Shaping a minibinder against a NUDIX hydrolase

The target is a NUDIX hydrolase, from a family of enzymes that cleave nucleoside diphosphates linked to other groups. The site combines the face of a helix, a hollow lined by strands, and surrounding loops rich in charged residues. No binder here has been made or tested, so all structures and binding effects are predictions.

Target sequence: MPSPDYIADLRALIGNAPVNLMGAAGLVFDSEGRVLLQRLVGRSDVWSLPGGLCELAEPPEQTLRREVREETGLEVLGAELLTLHTTPLRTLGNGHQASFYTALYRVTEWRGTPQADGLEVERLEWFSVQELPPLRGFIGQWAAAWLRAQQEAACSSS

Starting binder, 86 residues: QITDEQYELALRLAKELRKSQEEVNAAEARDAQGGSFSYRDLFGEEELPQDPEFWLLMALSPLAAANGLDVSEEDLERIIRERQQQ

Predicted complex (target, then binder):
């Protein structure tokens, strides 16, 4: 029997009480070094990394593979952990309290052709690091800064 | 060790990240989708942190990682305080 939303079930029991939530997100690059971003259904021009929250007992790398497949159609063949990003305890817009622990991966190998799922993800696009749109969330801000810093480091070494 | 050049980059990135978050918050406010929160959206709505140190940490952490520096968050906080005393 599938459990479509473990966290919603948890919230039904605990209300607004604070929790720690684990998730995973991925930086997927094409051969030109562009990064894959997604725009969610019902949103303006706000982009985010592929990813999501871990299901019950799901290791973050499995979360990454599952979410990337569901959202983009791509199969992750290899990934390298960049950081475990944490937020302070936050009160969200709906009153829920959470601290987010996000494993950010650099996807080192993947296959397939990006295809938005049409249910949560409206659009997928490849963006050059120099022309990144604003990214949703603190993990997106961290990733944007990392991408920029990587570019600066590469230029110095050449 | 964070070089002067790296610290100056972090200062610029911190400003850019804050501005980027302001743009995201403004866009999401205009969307007016109601109050529903989705836990499938890891990146949920964010209040704009007002503490400048928050944004500088947000920039320094990935910069250190990108340059192979093995520093803790506590180390980064110390670096910020030392630089602010100069």
């Amino acid at each position: 029997m599938p459990s479509p939303d473990y966290i919603a079930d948890l919230r039904a029991l605990i209300g607004n009480a604070p929790v720690n939530l684990m998730g995973a997100a991925g930086l997927v690059f094409d051969s030109e070094g562009r990064v894959l971003l997604q725009r969610l259904v019902g949103r303006s021009d706000v982009w985010s990394l592929p990813g999501g929250l871990c299901e019950l007992a799901e290791p973050p790398e499995q979360t990454l593979r599952r979410e990337v497949r569901e959202e983009t159609g791509l199969e992750v063949l290899g990934a390298e952990l960049l950081t475990l990003h944490t937020t302070p305890l936050r009160t969200l817009g709906n009153g829920h309290q959470a601290s987010f622990y996000t494993a950010l991966y650099r996807v080192t190998e993947w296959r397939g052709t990006p295809q938005a799922d049409g249910l949560e993800v409206e659009r997928l696009e490849w963006f050059s690091v120099q022309e990144l749109p604003p990214l949703r969330g603190f993990i997106g801000q961290w990733a944007a800064a990392w991408l920029r810093a990587q570019q600066e480091a590469a230029c110095s070494s050449s | 060790q964070i070089t002067d050049e790296q610290y100056e980059l972090a200062l610029r990135l911190a400003k850019e990240l804050r501005k980027s978050q302001e743009e995201v918050n403004a866009a999401e406010a205009r969307d007016a989708q109601g109050g529903s929160f989705s836990y499938r959206d890891l990146f949920g709505e964010e209040e704009l942190p007002q503490d400048p140190e928050f944004w500088l940490l947000m920039a320094l952490s990935p910069l250190a990682a990108a340059n192979g520096l093995d520093v803790s968050e506590e180390d980064l906080e110390r670096i910020i305080r030392e630089r602010q005393q100069q």

The binder's first two helices lie against the target helix that carries Q141, W142 and A145. The loop between them reaches toward the target's L53 and L92, passing its R43, R90 and R136. Each candidate is made from the running best, initially this starting design, and compared with it.

The first candidate, D31S+M58I, is computed to bind more weakly. Serine keeps the hydrogen bond to the backbone of target S44 but loses touch with R43. Methionine lay across the target's F138, Q141 and W142, whereas the shorter, branched isoleucine reaches only F138. Either loss could be responsible.

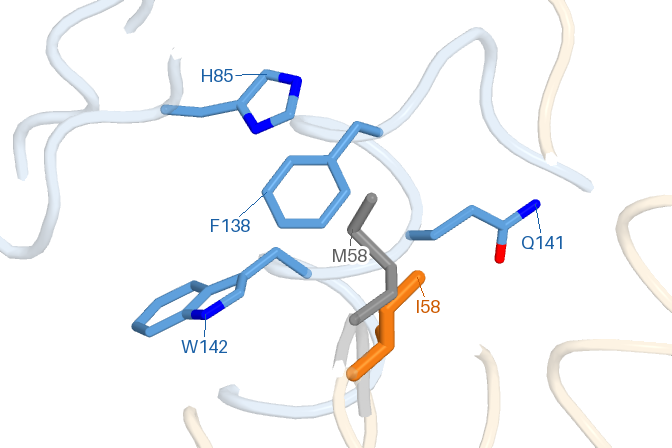
M58I beside target F138, Q141 and W142, with the old side chain gray, the new one orange and target residues blue. The close-ups each come from a single predicted structure, whose polar contacts are dashed; the text goes by what most predictions agree on, which may be fewer bonds.

L17R+R40K is predicted to favor binding. In the first helix, arginine keeps leucine's contacts with target Q141 and A145, adds A144 and hydrogen bonds to Q141. In the loop, lysine trades a salt bridge with target E120 for bridges to E67 and E71 and a hydrogen bond to the G51 backbone. Its compact charged tip plausibly suits this acidic cluster. The pair shares the credit and is carried forward.

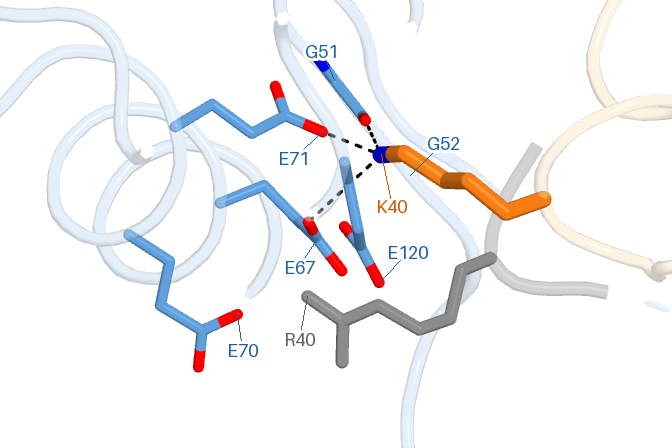
R40K among target G51, E67, E71 and E120.

The F37T+G44I variant is expected to bind about as tightly as the running best. Threonine gives up the ring's packing on target L92 and N94, while isoleucine adds packing on L40 and R136 that glycine could not supply. The effects may cancel or both be small, and neither substitution is kept.

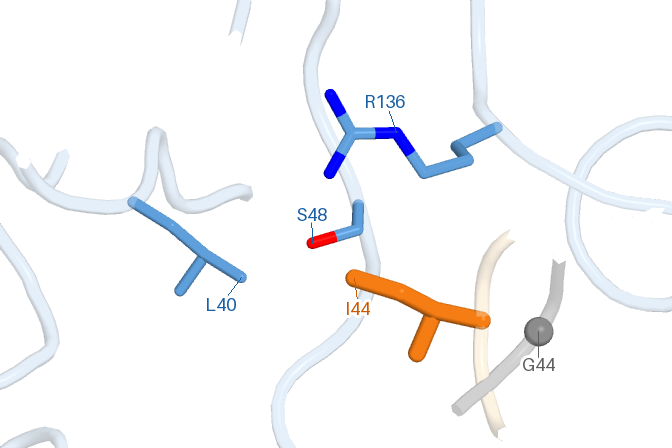
G44I near target L40, S48 and R136.

L63M+A66S produces much looser binding in the prediction. In the second helix, methionine still rests on target A149, and serine adds contact with W146 and hydrogen bonds to Q150. Binder E46 loses its hold on target H85 and T87, but the local contacts do not explain so large a drop.

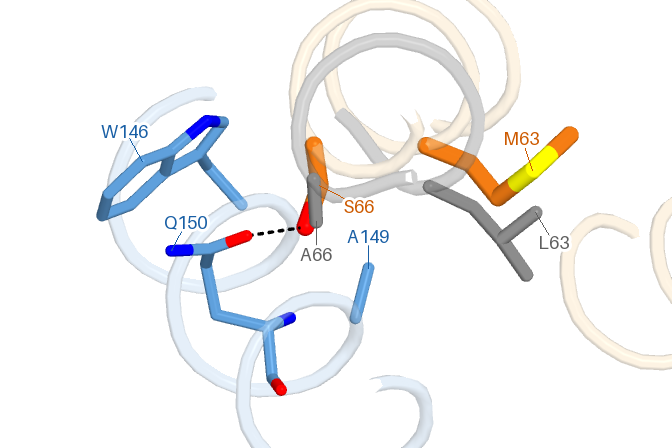
L63M and A66S against target W146, A149 and Q150.

Given R17S+W55M, the binder is predicted to bind far worse. Serine only grazes target Q141 and falls short of A144 and A145, and methionine loses tryptophan's packing on Q141. Shrinking both side chains probably leaves this part of the target helix poorly covered.

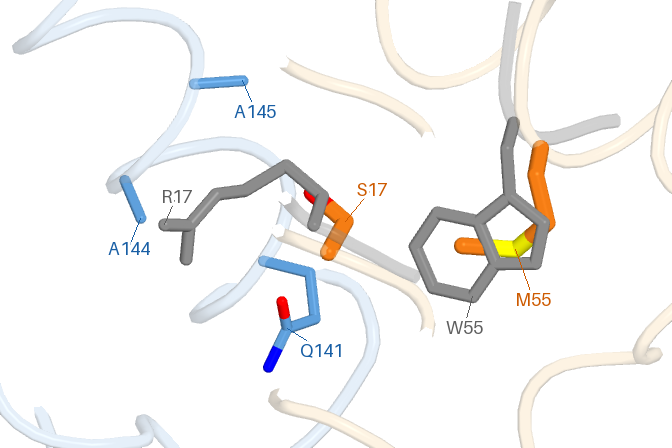
R17S and W55M with target Q141, A144 and A145.

For E28Q+P62V, computed binding is essentially unaltered. Glutamine gives up the salt bridge to target R136, and valine sits on W142, A145 and W146 just as proline did. That bridge may be dispensable, and another small nonpolar residue seems able to stand in for the proline. The running best stays.

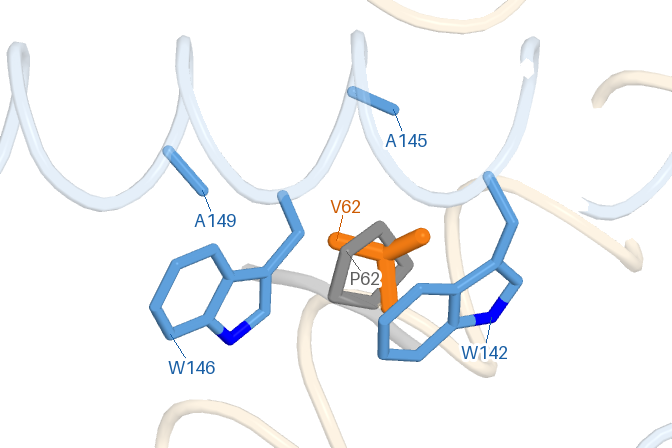
P62V facing target W142, A145 and W146.

R17T+F37L disfavors binding in the model. Threonine touches target Q141 without arginine's hydrogen bond or its reach to A144 and A145. Leucine loses the ring's packing on target L92 and merely brushes N94. Since an earlier candidate tolerated losing that ring, position 17 is the likelier cause.

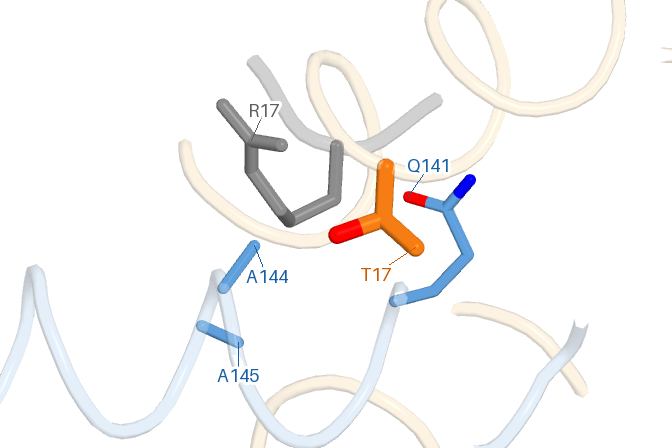
R17T beside target Q141, A144 and A145.

The R17L+E46M variant is predicted to bind less tightly. The original leucine again touches target Q141 and A145 but cannot donate a hydrogen bond. Methionine packs on target R90 and F138, giving up glutamate's hydrogen bonds to H85 and the F138 backbone. Nonpolar contact seems a poor exchange for these polar ones.

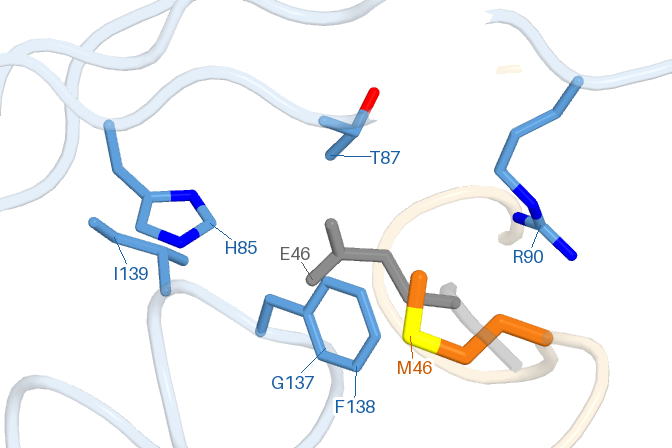
E46M among target H85, T87, R90 and F138.

F37L+F43Y produces roughly equivalent modelled binding and is not kept. Leucine makes no lasting contact. F43 sat against target G23, G51, G52, L53 and T102, while tyrosine only skims R90, F100 and R136, perhaps because its hydroxyl fits that hollow badly. Binder Q21, P49 and F54 gain contacts, but it is unclear why so much lost packing costs so little.

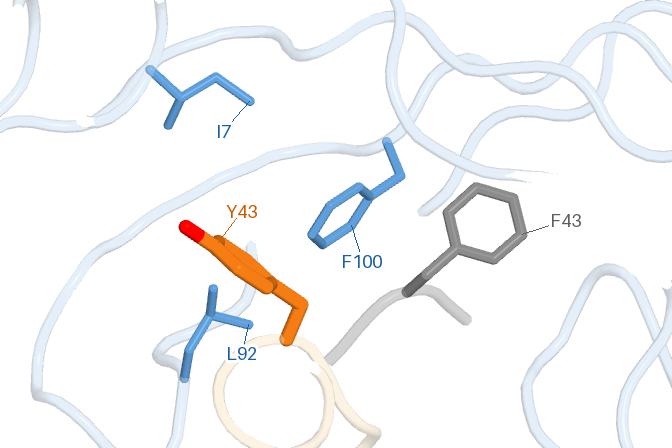
F43Y with target I7, L92 and F100, the old binder laid onto the new pose.

With L42E+E45Q, the binder is expected to bind better. Glutamate at 42 retains leucine's packing on target L92 and adds a salt bridge to R90 and a hydrogen bond to the G93 backbone. Glutamine at 45 loses a bridge to target R43 but keeps its backbone bond to R90 and packs on R136. The acid may be better placed at 42, though neither change is tested alone. Both join the running best.

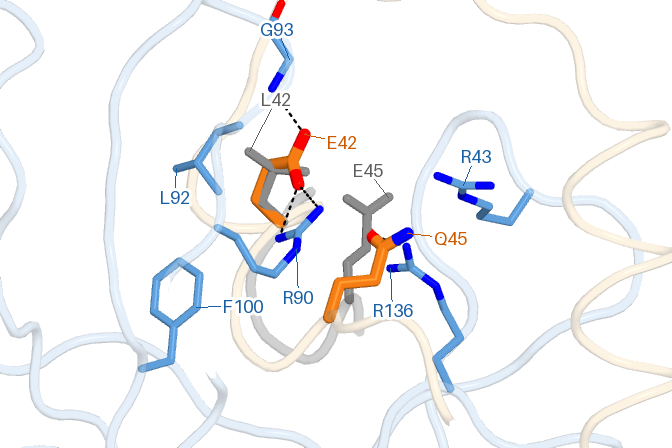
L42E and E45Q among target R43, R90, L92, G93 and R136.

Weaker binding is computed for R17Q+A27D. Glutamine hydrogen bonds to the backbone of target Q141 but leaves A144 and A145, suggesting that a hydrogen bond alone cannot replace arginine. Aspartate packs on target V46, yet brings a negative charge near D45, whose salt bridge with binder R30 disappears.

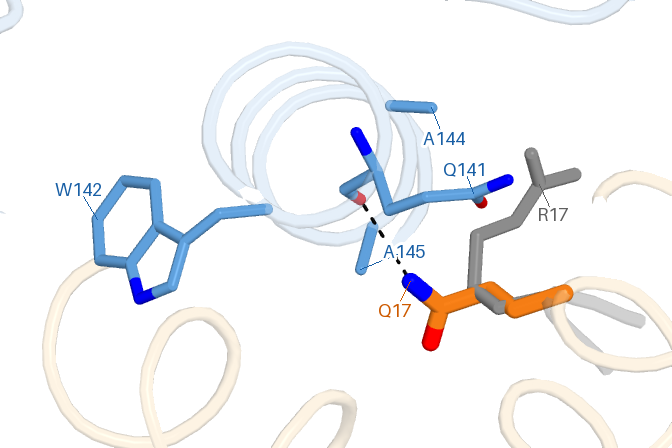
R17Q beside target Q141, A144 and A145.

S20Q+W55F is predicted to work against binding. Glutamine abandons serine's hydrogen bond with target Q141 for the L132 backbone and P134. Phenylalanine, though aromatic, fails to keep tryptophan's contact with Q141. Both substitutions withdraw from the same target residue, which may explain the result.

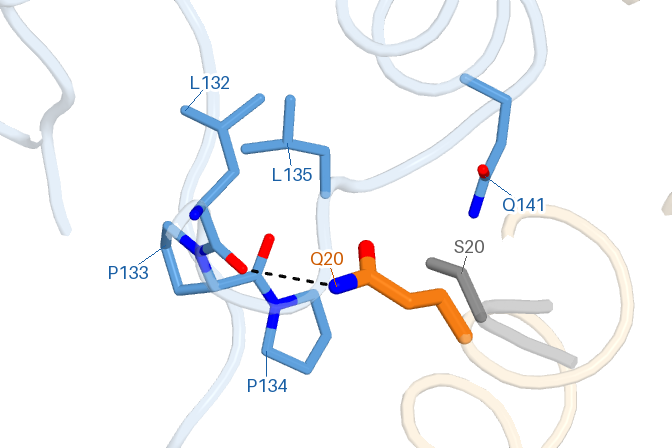
S20Q near target L132, P134 and Q141.

The S20F+D41E variant also binds less tightly in the model. Phenylalanine packs on target P133 and P134 but cannot hydrogen bond to Q141. Glutamate preserves aspartate's bridges to target R43 and R136, although neighboring binder K40 loses packing on L40 and E120. The missing serine bond or a crowded loop could be the cause.

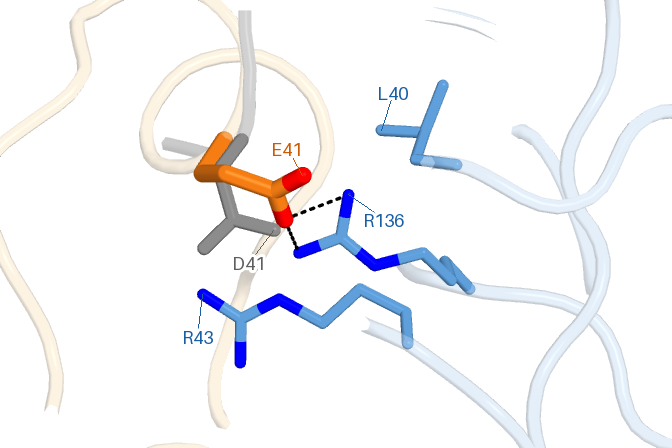
D41E with target L40, R43 and R136.

Y39F+E42L produces looser predicted binding. Tyrosine hydrogen bonded to target R11 and H96 while packing on I7, L21, L53, L92, H96 and F100. Phenylalanine keeps only I7, so the hydroxyl probably holds the ring in place. Leucine at 42 packs on target L92 and F100 but forfeits the bonds to R90 and G93.

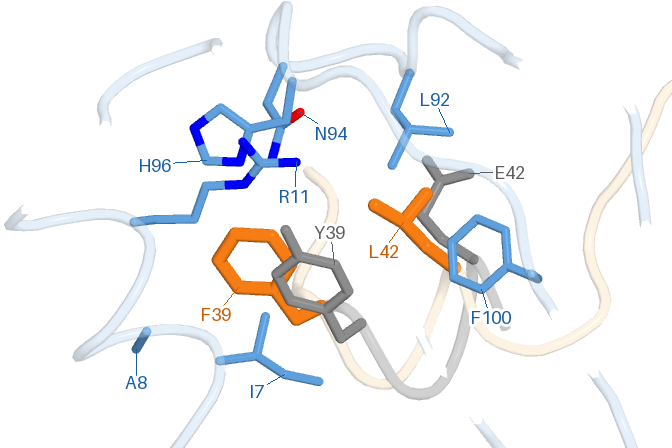
Y39F and E42L among target I7, R11, L92, H96 and F100.

Given Y39W+E46D, the binder is predicted to bind worse. The bulkier tryptophan loses tyrosine's network and only grazes target H96. The shorter aspartate leaves target H85, T87 and P88 for R90 and the T91 backbone. The whole binder shifts its pose, so these changes are hard to assign to either substitution.

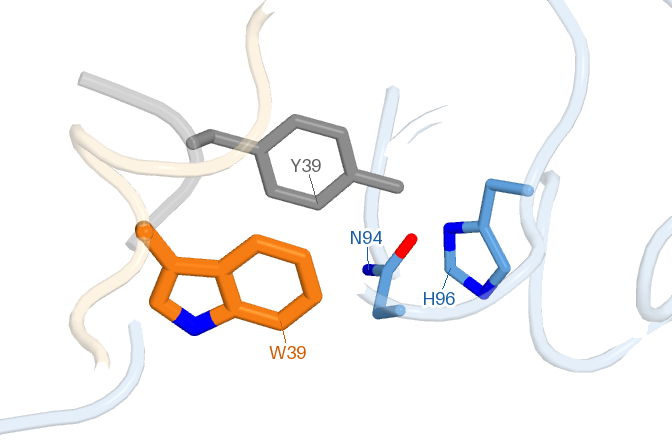
Y39W near target N94 and H96, the old binder laid onto the new pose.

Computed binding is far weaker for L13A+F43D. Alanine no longer reaches target R148, and nearby binder L9 loses E152. Aspartate leaves the hollow formed by target G23, A24, G52, L53, F100 and T102, where a charge would be costly to bury. Tyrosine also left it without a clear penalty, so the cause may be the charge, the missing ring or the loss of L13.

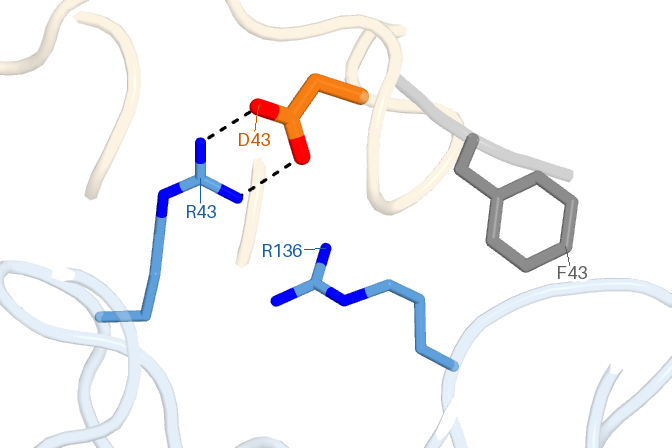
F43D with target R43 and R136, the old binder laid onto the new pose.

Q21L+L63F strongly disfavors binding in the prediction. Leucine packs on target G137, F138 and Q141 but loses glutamine's hydrogen bond to Q141, and binder S20 loses its own. Phenylalanine still touches target A149. Both candidates replacing L63 fare much worse in the model, hinting at a need for leucine's shape that the contacts do not reveal.

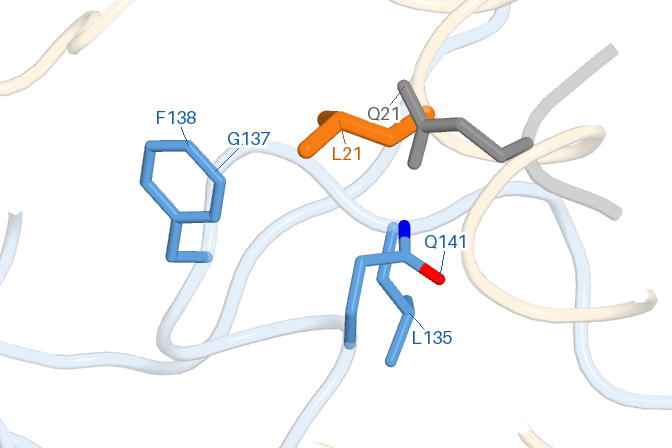
Q21L against target G137, F138 and Q141.

The L48I+M58E variant is expected to bind less tightly than the running best. Isoleucine loses leucine's contact with target F138. Glutamate hydrogen bonds to target H85 but gives up methionine's packing on F138, Q141 and W142. Uncovering that largely aromatic patch probably outweighs the new bond.

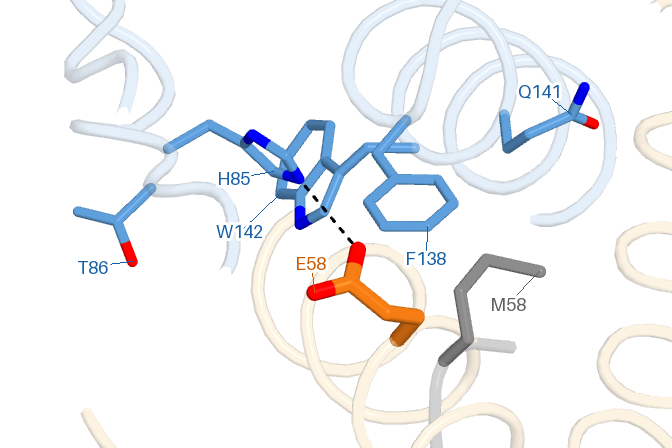
M58E among target H85, F138, Q141 and W142.

The best design overall is L17R+R40K+L42E+E45Q, predicted to bind more tightly than the start, with a confidently modelled interface.

Final sequence: QITDEQYELALRLAKERRKSQEEVNAAEARDAQGGSFSYKDEFGQEELPQDPEFWLLMALSPLAAANGLDVSEEDLERIIRERQQQ

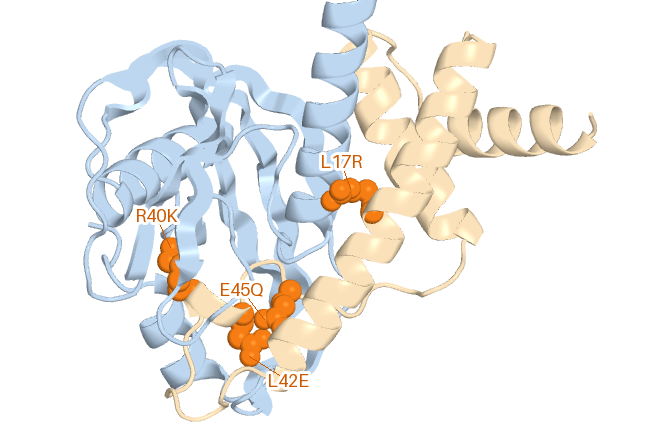
The final complex, target pale blue and binder pale orange, with side chains that differ from the start as orange spheres.

Every candidate changes two residues, so preferences at single positions remain inferences. Along the target helix, the predictions favor surrounding Q141 with both hydrogen bonds and packing. On the binder, that means a long arginine at 17, serine at 20, glutamine at 21 and tryptophan at 55. They also favor a flexible, nonpolar methionine at 58 over the target's F138 and W142, and leucines at 13, 48 and 63.

In the binder's loop, the predictions favor tyrosine at 39, with its hydroxyl toward target R11 and H96, and lysine at 40 facing E67 and E71. They favor aspartate at 41 between the target's R43 and R136, glutamate at 42 for R90 paired with glutamine at 45, and glutamate at 46 to reach H85. Position 43 appears to accept either phenylalanine or tyrosine, and positions 28, 37, 44 and 62 look comparatively forgiving.

The changes to avoid, as modelled, are shortening 17, replacing Y39 or L63, putting an acid at 43 or 58, and trading the hydrogen bonds to target Q141 for nonpolar contact.